An exposed helical leucine, one turn from an aspartate, marked the site on the EthD protein of Pseudomonadota against which this nanobody was varied. All structures and binding effects described here were predicted by a model, and none was an experimental observation.

Target sequence: MMIARWTCEAKFGMKSETLALHKEWAEQIGSQTDIDMSKSRIVTGSVGAKEAIIQDEFEIDNLAELDAFFNKIASIKMHADWGKKMGEVIVSGSTYWEVFRVVE

Starting nanobody: EVQLVESGGGLVQPGRSLTLSCAASGFTPGTAFEGWYRQAPGKQRELVAAILGDNTTYIDSVRGRFTISRDNAKNSIYLQMNSLRPEDTALYYCARLLIIPDSVIPRKYWGQGTQVTVSS

Here is the predicted structure of the unmutated complex.
């Protein structure tokens, strides 16, 4: 079991809009993928983390599933349109992906 | 510019081994999802093996025969292919998926490919 996590930083004053775009993505784009969006979560900074940081994460079984996910969203025009909107509300260059292994 | 160069392909008999190499240049250090893909004649390109940190993934048809590895000092990945079979015949590509500054969508970079032919 692994966690794929996408991190971004909202521009000053744009956090609510950025969060709304994350929810829009899950409903409109994530639902078209094989990822179980009911197991996803969105978190934001509170204590010890920047308030403007937003992280969207979901479970994957392996790297092949992650590769298939990226191939799928690249084929969805709505994802490209979403990416343009997201680019206007987040700090330029603030995004990155991480993969974690769940320890049990 | 970002460049990936594959090497190590060739013509070999069934049961033999090959090691593929993929050297990268122009990449900024950072998180990279890296993989080997193959495309057999008349087929779509398919993932064969992937690596990220200590995590590796293989398709079922190569599990136990192929091993992906990474050498961070040389900025290179390798595919050790043992017990080669005729159905492993394909053009083999390496790829990197990078988080590019100023991009929300990750970008995948491909090499030019190296041919592996397994026949008696």
């Amino acid at each position: 079991m692994m966690i794929a996590r996408w991190t971004c930083e909202a521009k000053f004053g744009m956090k609510s809009e950025t969060l709304a775009l994350h929810k829009e993505w899950a409903e409109q784009i994530g639902s078209q993928t094989d990822i179980d969006m009911s197991k996803s979560r969105i978190v934001t900074g509170s204590v010890g983390a920047k308030e403007a940081i937003i992280q969207d994460e979901f479970e994957i079984d392996n790297l092949a599933e992650l590769d298939a996910f990226f191939n799928k969203i690249a084929s969805i025009k709505m994802h490209a349109d979403w990416g343009k909107k997201m680019g206007e509300v987040i700090v330029s260059g603030s995004t990155y992906w991480e993969v974690f292994r769940v320890v049990e | 510019e970002v460049q990936l160069v594959e090497s190590g392909g060739g013509l070999v008999q069934p049961g033999r081994s090959l090691t593929l190499s993929c050297a990268a240049s122009g990449f900024t250090p950072g998180t990279a999802f890296e993989g080997w893909y193959r495309q057999a004649p008349g087929k779509q390109r398919e993932l064969v093996a992937a690596i990220l940190g200590d995590n590796t993934t293989y398709i079922d048809s190569v599990r136990g025969r192929f091993t992906i590895s990474r050498d961070n000092a040389k900025n290179s990945i390798y595919l050790q292919m043992n017990s080669l079979r005729p159905e492993d015949t394909a053009l083999y590509y390496c790829a990197r998926l990078l988080i590019i500054p100023d991009s929300v969508i990750p970008r995948k970079y491909w090499g030019q490919g190296t041919q592996v032919t397994v026949s008696s």

Numbering ran sequentially along each chain, without an antibody scheme, and all mutations were in the binder. Initially, binder F33 and CDR2 surrounded that leucine, target L63, while binder Y37 and K108 engaged the aspartate, D67. CDR3 extended across target F70 toward H79 and W82. Each trial was built on and compared with the reference, the best design up to that point.

Trial 1 combined N to I at position 55 with I to P at position 100, and was far superior by the score. In CDR2, I55 kept the asparagine's contacts with target M2 and L63 and added R101, which also formed a salt bridge with binder D54. Position 100 had no steady contact before or after. A nonpolar side chain plausibly suited the methionine and leucine, although proline may also have stiffened CDR3. Both mutations entered the reference.

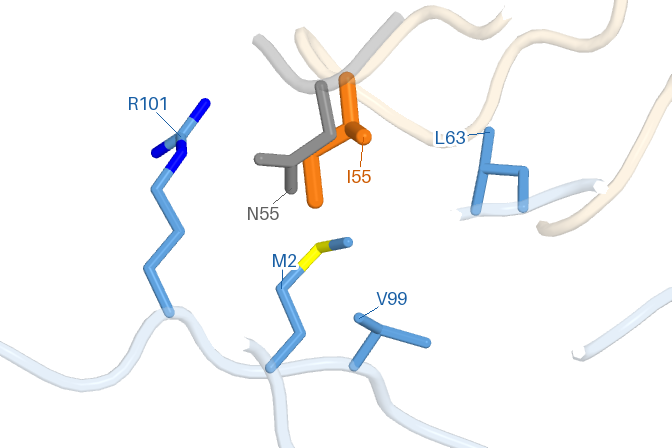
N to I at position 55, with the old side chain gray, the new one orange, and target M2, L63, V99 and R101 blue. These views use one predicted model apiece and draw its polar contacts as dashes; the text follows the consensus of the predictions, so the two can differ.

Trial 2, I to W at position 55 with I to Y at position 99, was predicted to bind worse. W55 reached further, to target V99 and F100, and Y99 in CDR3 hydrogen-bonded to target W6. However, binder D54 lost its salt bridge and binder T57 its hydrogen bond to the target L63 backbone, which may have outweighed the gains.

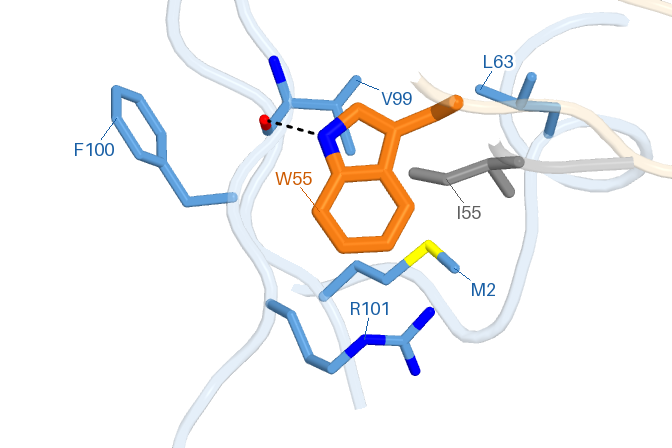
I to W at position 55, with target M2, L63, V99, F100 and R101.

In trial 3, F to Y at position 33 and A to G at position 50 gave a design far inferior by the score. The CDR1 ring lost target L66, and glycine in CDR2 left little contact with target L63. The same D54 and T57 bonds disappeared. A hydroxyl in nonpolar surroundings or the missing methyl could each have disturbed the fit.

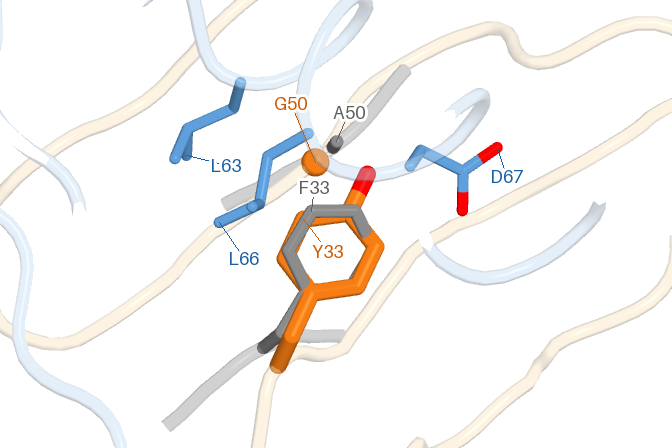
F to Y at position 33 and A to G at position 50, with target L63, L66 and D67.

Trial 4 paired D to Y at position 54 with P to V at position 106, and predicted binding was far worse. Uncharged Y54 gave up the salt bridge to target R101. In CDR3, V106 retained target F70 but lost the proline's contact with W97. Either the lost charge or a looser loop could have been responsible.

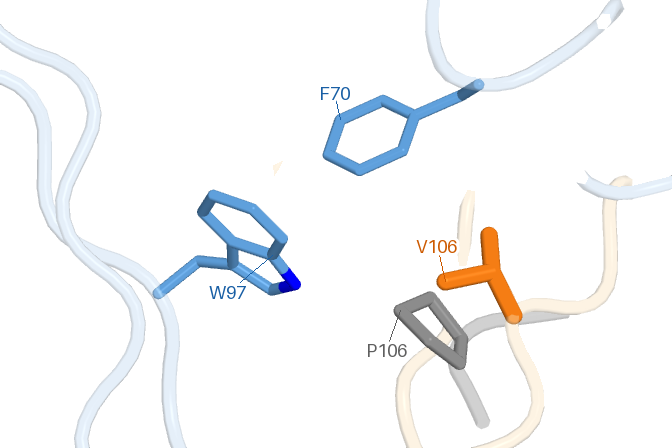
P to V at position 106, with target F70 and W97.

Trial 5 made I to W at position 55 alone and was far inferior by the score. Tryptophan exchanged target L63 for V99, and binder D54 and T57 again lost their polar bonds. The large ring apparently could not be accommodated without displacing its CDR2 neighbors.

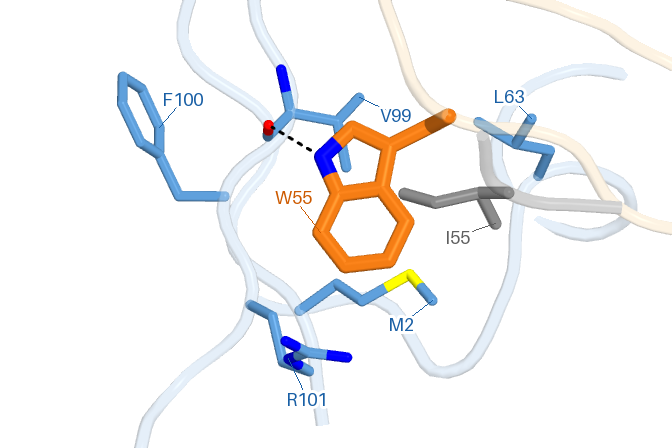
I to W at position 55, beside target M2, L63, V99, F100 and R101.

Trial 6 introduced T to F at position 31 and T to H at position 57, and was predicted to bind better. Where threonine had made no steady contact, F31 in CDR1 lay against target F70 and W97. H57 still touched target N62, L63 and A64, though without the backbone hydrogen bond. The added aromatic packing was a plausible cause but was not tested alone. Both mutations were carried forward.

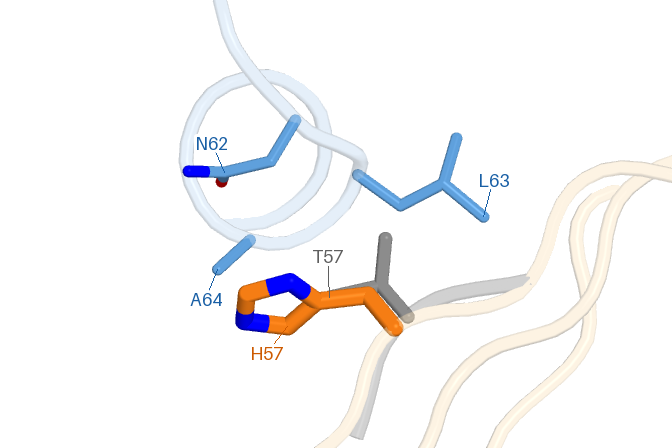
T to H at position 57, with target N62, L63 and A64.

In trial 7, I to K at position 99 left predicted binding about the same. The side chain moved from target W97 to T95, and binder P106 lost target F70. Lysine's long aliphatic stem may have partly substituted for isoleucine. The reference was retained.

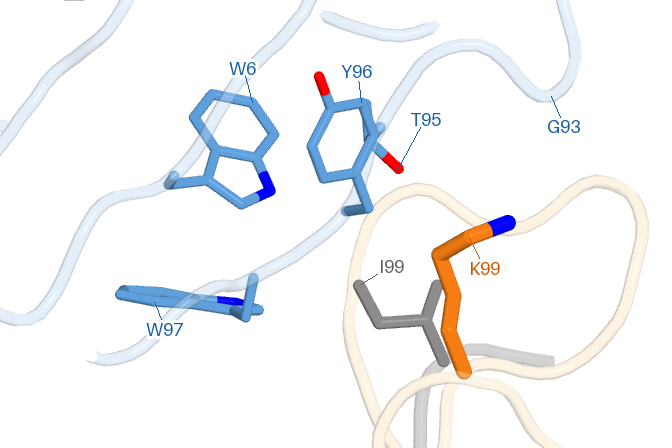
I to K at position 99, with target W6, G93, T95, Y96 and W97.

Trial 8, D to E at position 54 with S to N at position 103, was comparable by the score and was not adopted. E54 preserved the salt bridge to target R101, suggesting that charge mattered more than length. Position 103 in CDR3 lost only a glancing contact with target T95.

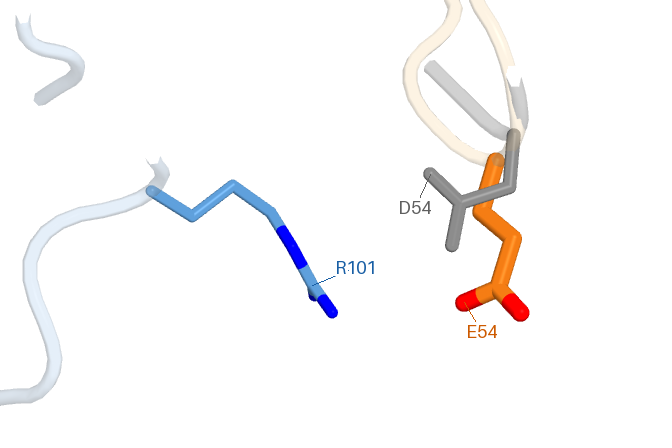
D to E at position 54, with target R101.

Trial 9 combined T to N at position 56 with I to K at position 105, without appreciably changing predicted binding, so the reference stood. Position 56 had only grazed target L63. I105 had rested on target H79, W82 and G83, whereas lysine merely brushed A74 and H79. That packing was either dispensable or offset by new contacts from binder F33 and I99 to target F70.

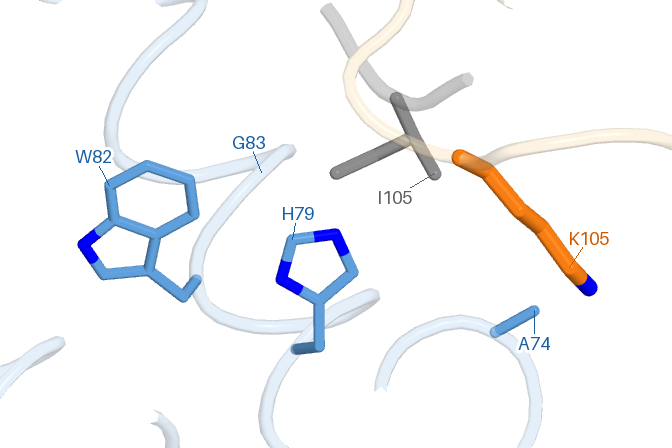
I to K at position 105, with target A74, H79, W82 and G83.

In trial 10, H to S at position 57 was about level by the score and was not kept. Serine relinquished target N62 and A64 but hydrogen-bonded to the L63 backbone, as threonine once had. A small polar residue thus appeared to serve as well as histidine.

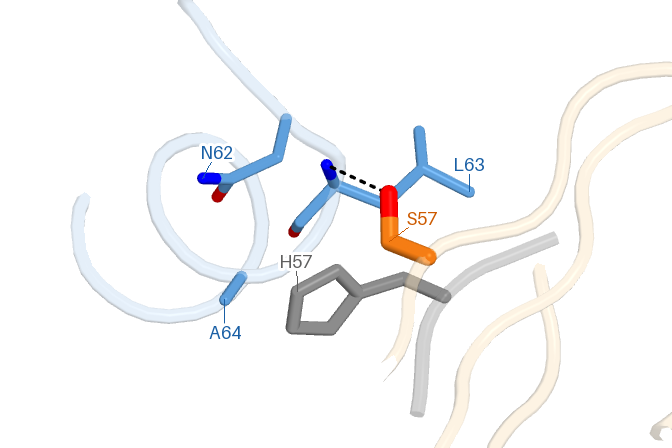
H to S at position 57, with target N62, L63 and A64.

Trial 11 joined H to I at position 57 with V to S at position 104, and was predicted to bind far worse. In the reference, H57 had covered target N62 to A64, and V104 in CDR3 had met the hydrophobic target residues W6 and M86. The variant could not be placed reliably on the target, so no new contacts were available to explain the result.

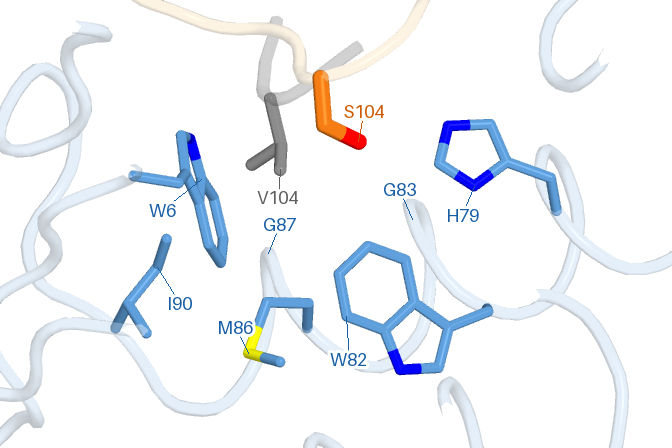
V to S at position 104, with target residues including W6, H79, W82 and M86.

Trial 12, S to F at position 103, was inferior by the score. Like serine, phenylalanine scarcely reached target T95. Nearby, binder V104 lost target M86, and binder I105 traded target W82 and G83 for A80. The ring may have shifted the loop while finding no surface of its own.

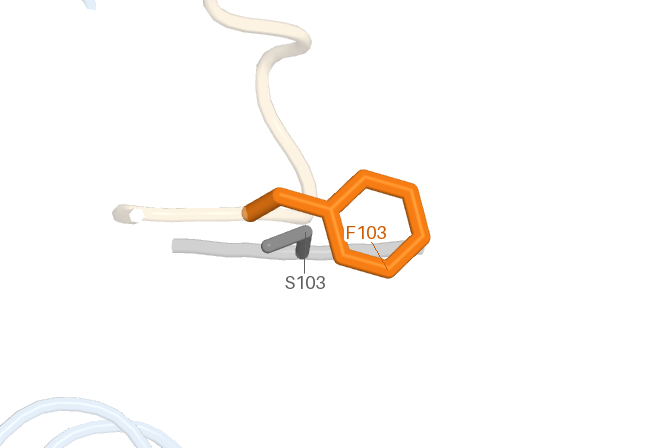
S to F at position 103, with no target residue near enough to be drawn.

With H to S at position 57 and I to R at position 105, trial 13 was predicted to bind about as well as the reference, which remained in place. Serine again bonded to the target L63 backbone. Arginine abandoned the isoleucine's packing and only skimmed target A80, further suggesting that position 105 was tolerant.

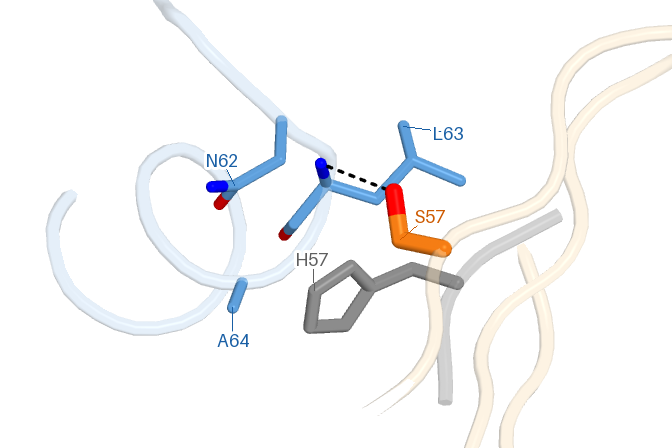
H to S at position 57, beside target N62, L63 and A64.

Trial 14 made I to T at position 105 and K to D at position 108, and predicted binding worsened. T105 kept only a faint contact with target H79. D108 lost the lysine's salt bridge to target D67 and its hydrogen bond to N71. Since other variants had tolerated lost packing at position 105, charge reversal near the target aspartate seemed the likelier cause, although it was not isolated.

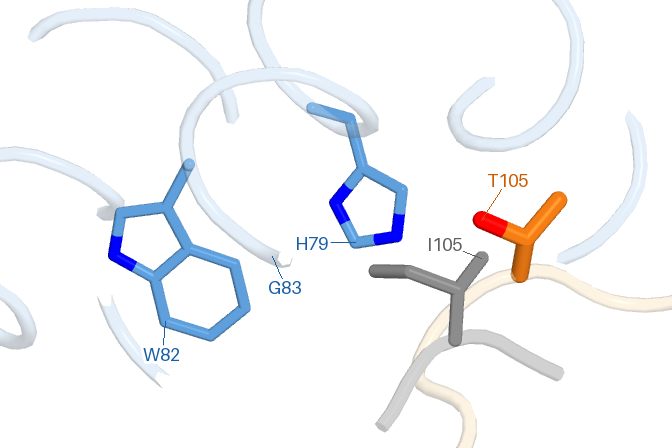
I to T at position 105, with target H79, W82 and G83.

In trial 15, I to V at position 51 and L to A at position 97 made little difference by the score and were not retained. Position 51 stayed marginal to target L63. Alanine in CDR3 no longer reached target F70, but binder F33 gained that contact, perhaps compensating.

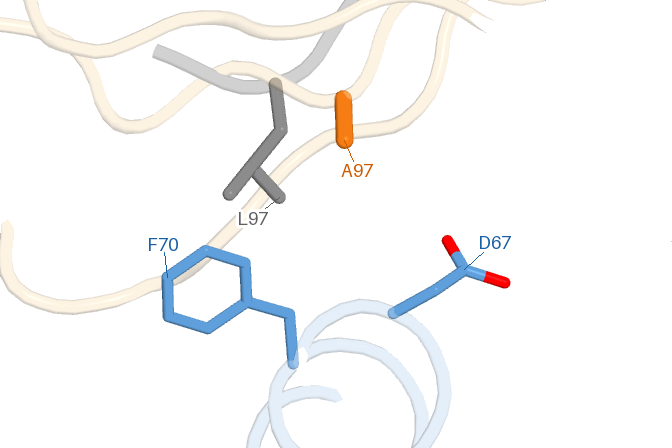
L to A at position 97, with target D67 and F70.

Trial 16, H to L at position 57 with P to L at position 106, was inferior by the score. L57 lost target L63, while L106 kept target F70 and added W97. Both designs with an aliphatic residue at position 57 had now fared worse, as had both lacking P106, but each carried a second mutation.

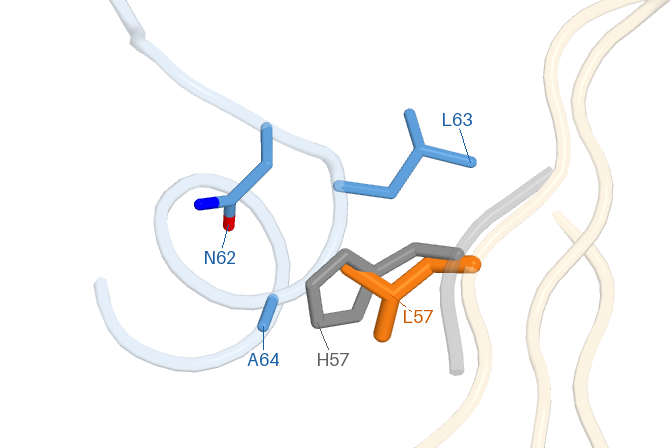
H to L at position 57, with target N62, L63 and A64.

Trial 17 made F to L at position 33 and was predicted to bind better. Leucine touched the same target residues, L63, L66 and D67, so its partners alone did not explain the gain. Elsewhere, binder D102 gained hydrogen bonds to target S92 and G93, and binder I99 reached target F70, while a few other contacts lapsed. The smaller side chain may have let the nanobody settle more favorably, and it was kept.

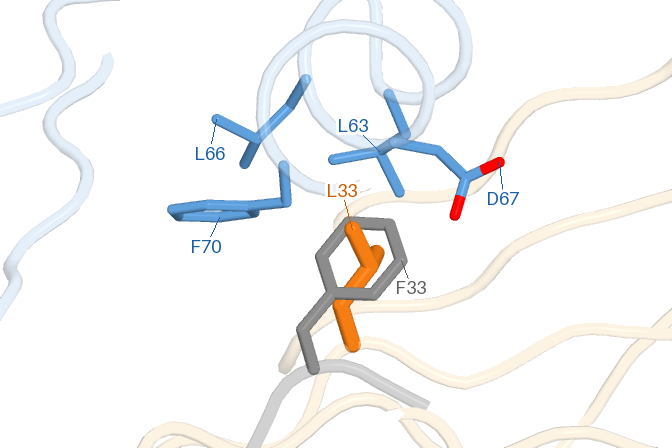
F to L at position 33, with target L63, L66, D67 and F70.

The trial 17 design was the best overall, carrying F31, L33, I55, H57 and P100. It was far superior to the start by the score, and its interface was predicted with confidence.

Final nanobody: EVQLVESGGGLVQPGRSLTLSCAASGFTPGFALEGWYRQAPGKQRELVAAILGDITHYIDSVRGRFTISRDNAKNSIYLQMNSLRPEDTALYYCARLLIPPDSVIPRKYWGQGTQVTVSS

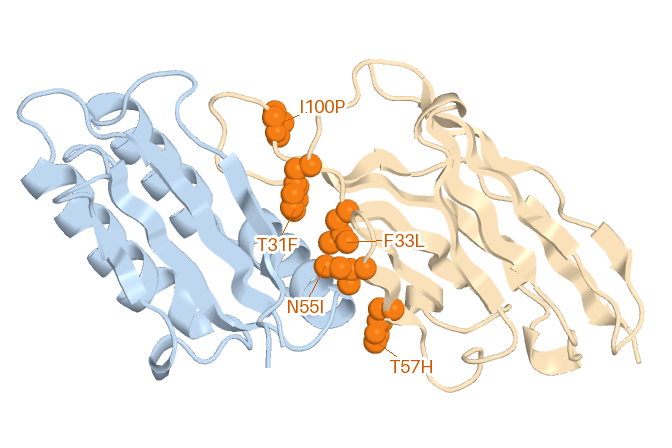
The final complex, with the target pale blue, the binder pale orange, and side chains differing from the start as orange spheres.

Overall, the predictions favored nonpolar side chains of modest size around target L63, supplied by binder L33, A50, L52 and I55, with histidine or serine at position 57. The best design also placed an aromatic residue at position 31 against target F70 and W97, a hydrophobic one at 104 against target W6 and W82, and proline at 106. Its polar contacts came from an acid at position 54 facing target R101, binder Y37 and K108 facing target D67, and binder D102 facing target S92 and G93. Binder positions 97, 99 and 105 tolerated some substitution. The predictions disfavored tryptophan at position 55 and phenylalanine at 103 and, on the weaker evidence of paired mutations, tyrosine at 33, glycine at 50, aliphatic residues at 57, serine at 104, replacement of P106, and loss or reversal of the charges at 54 and 108.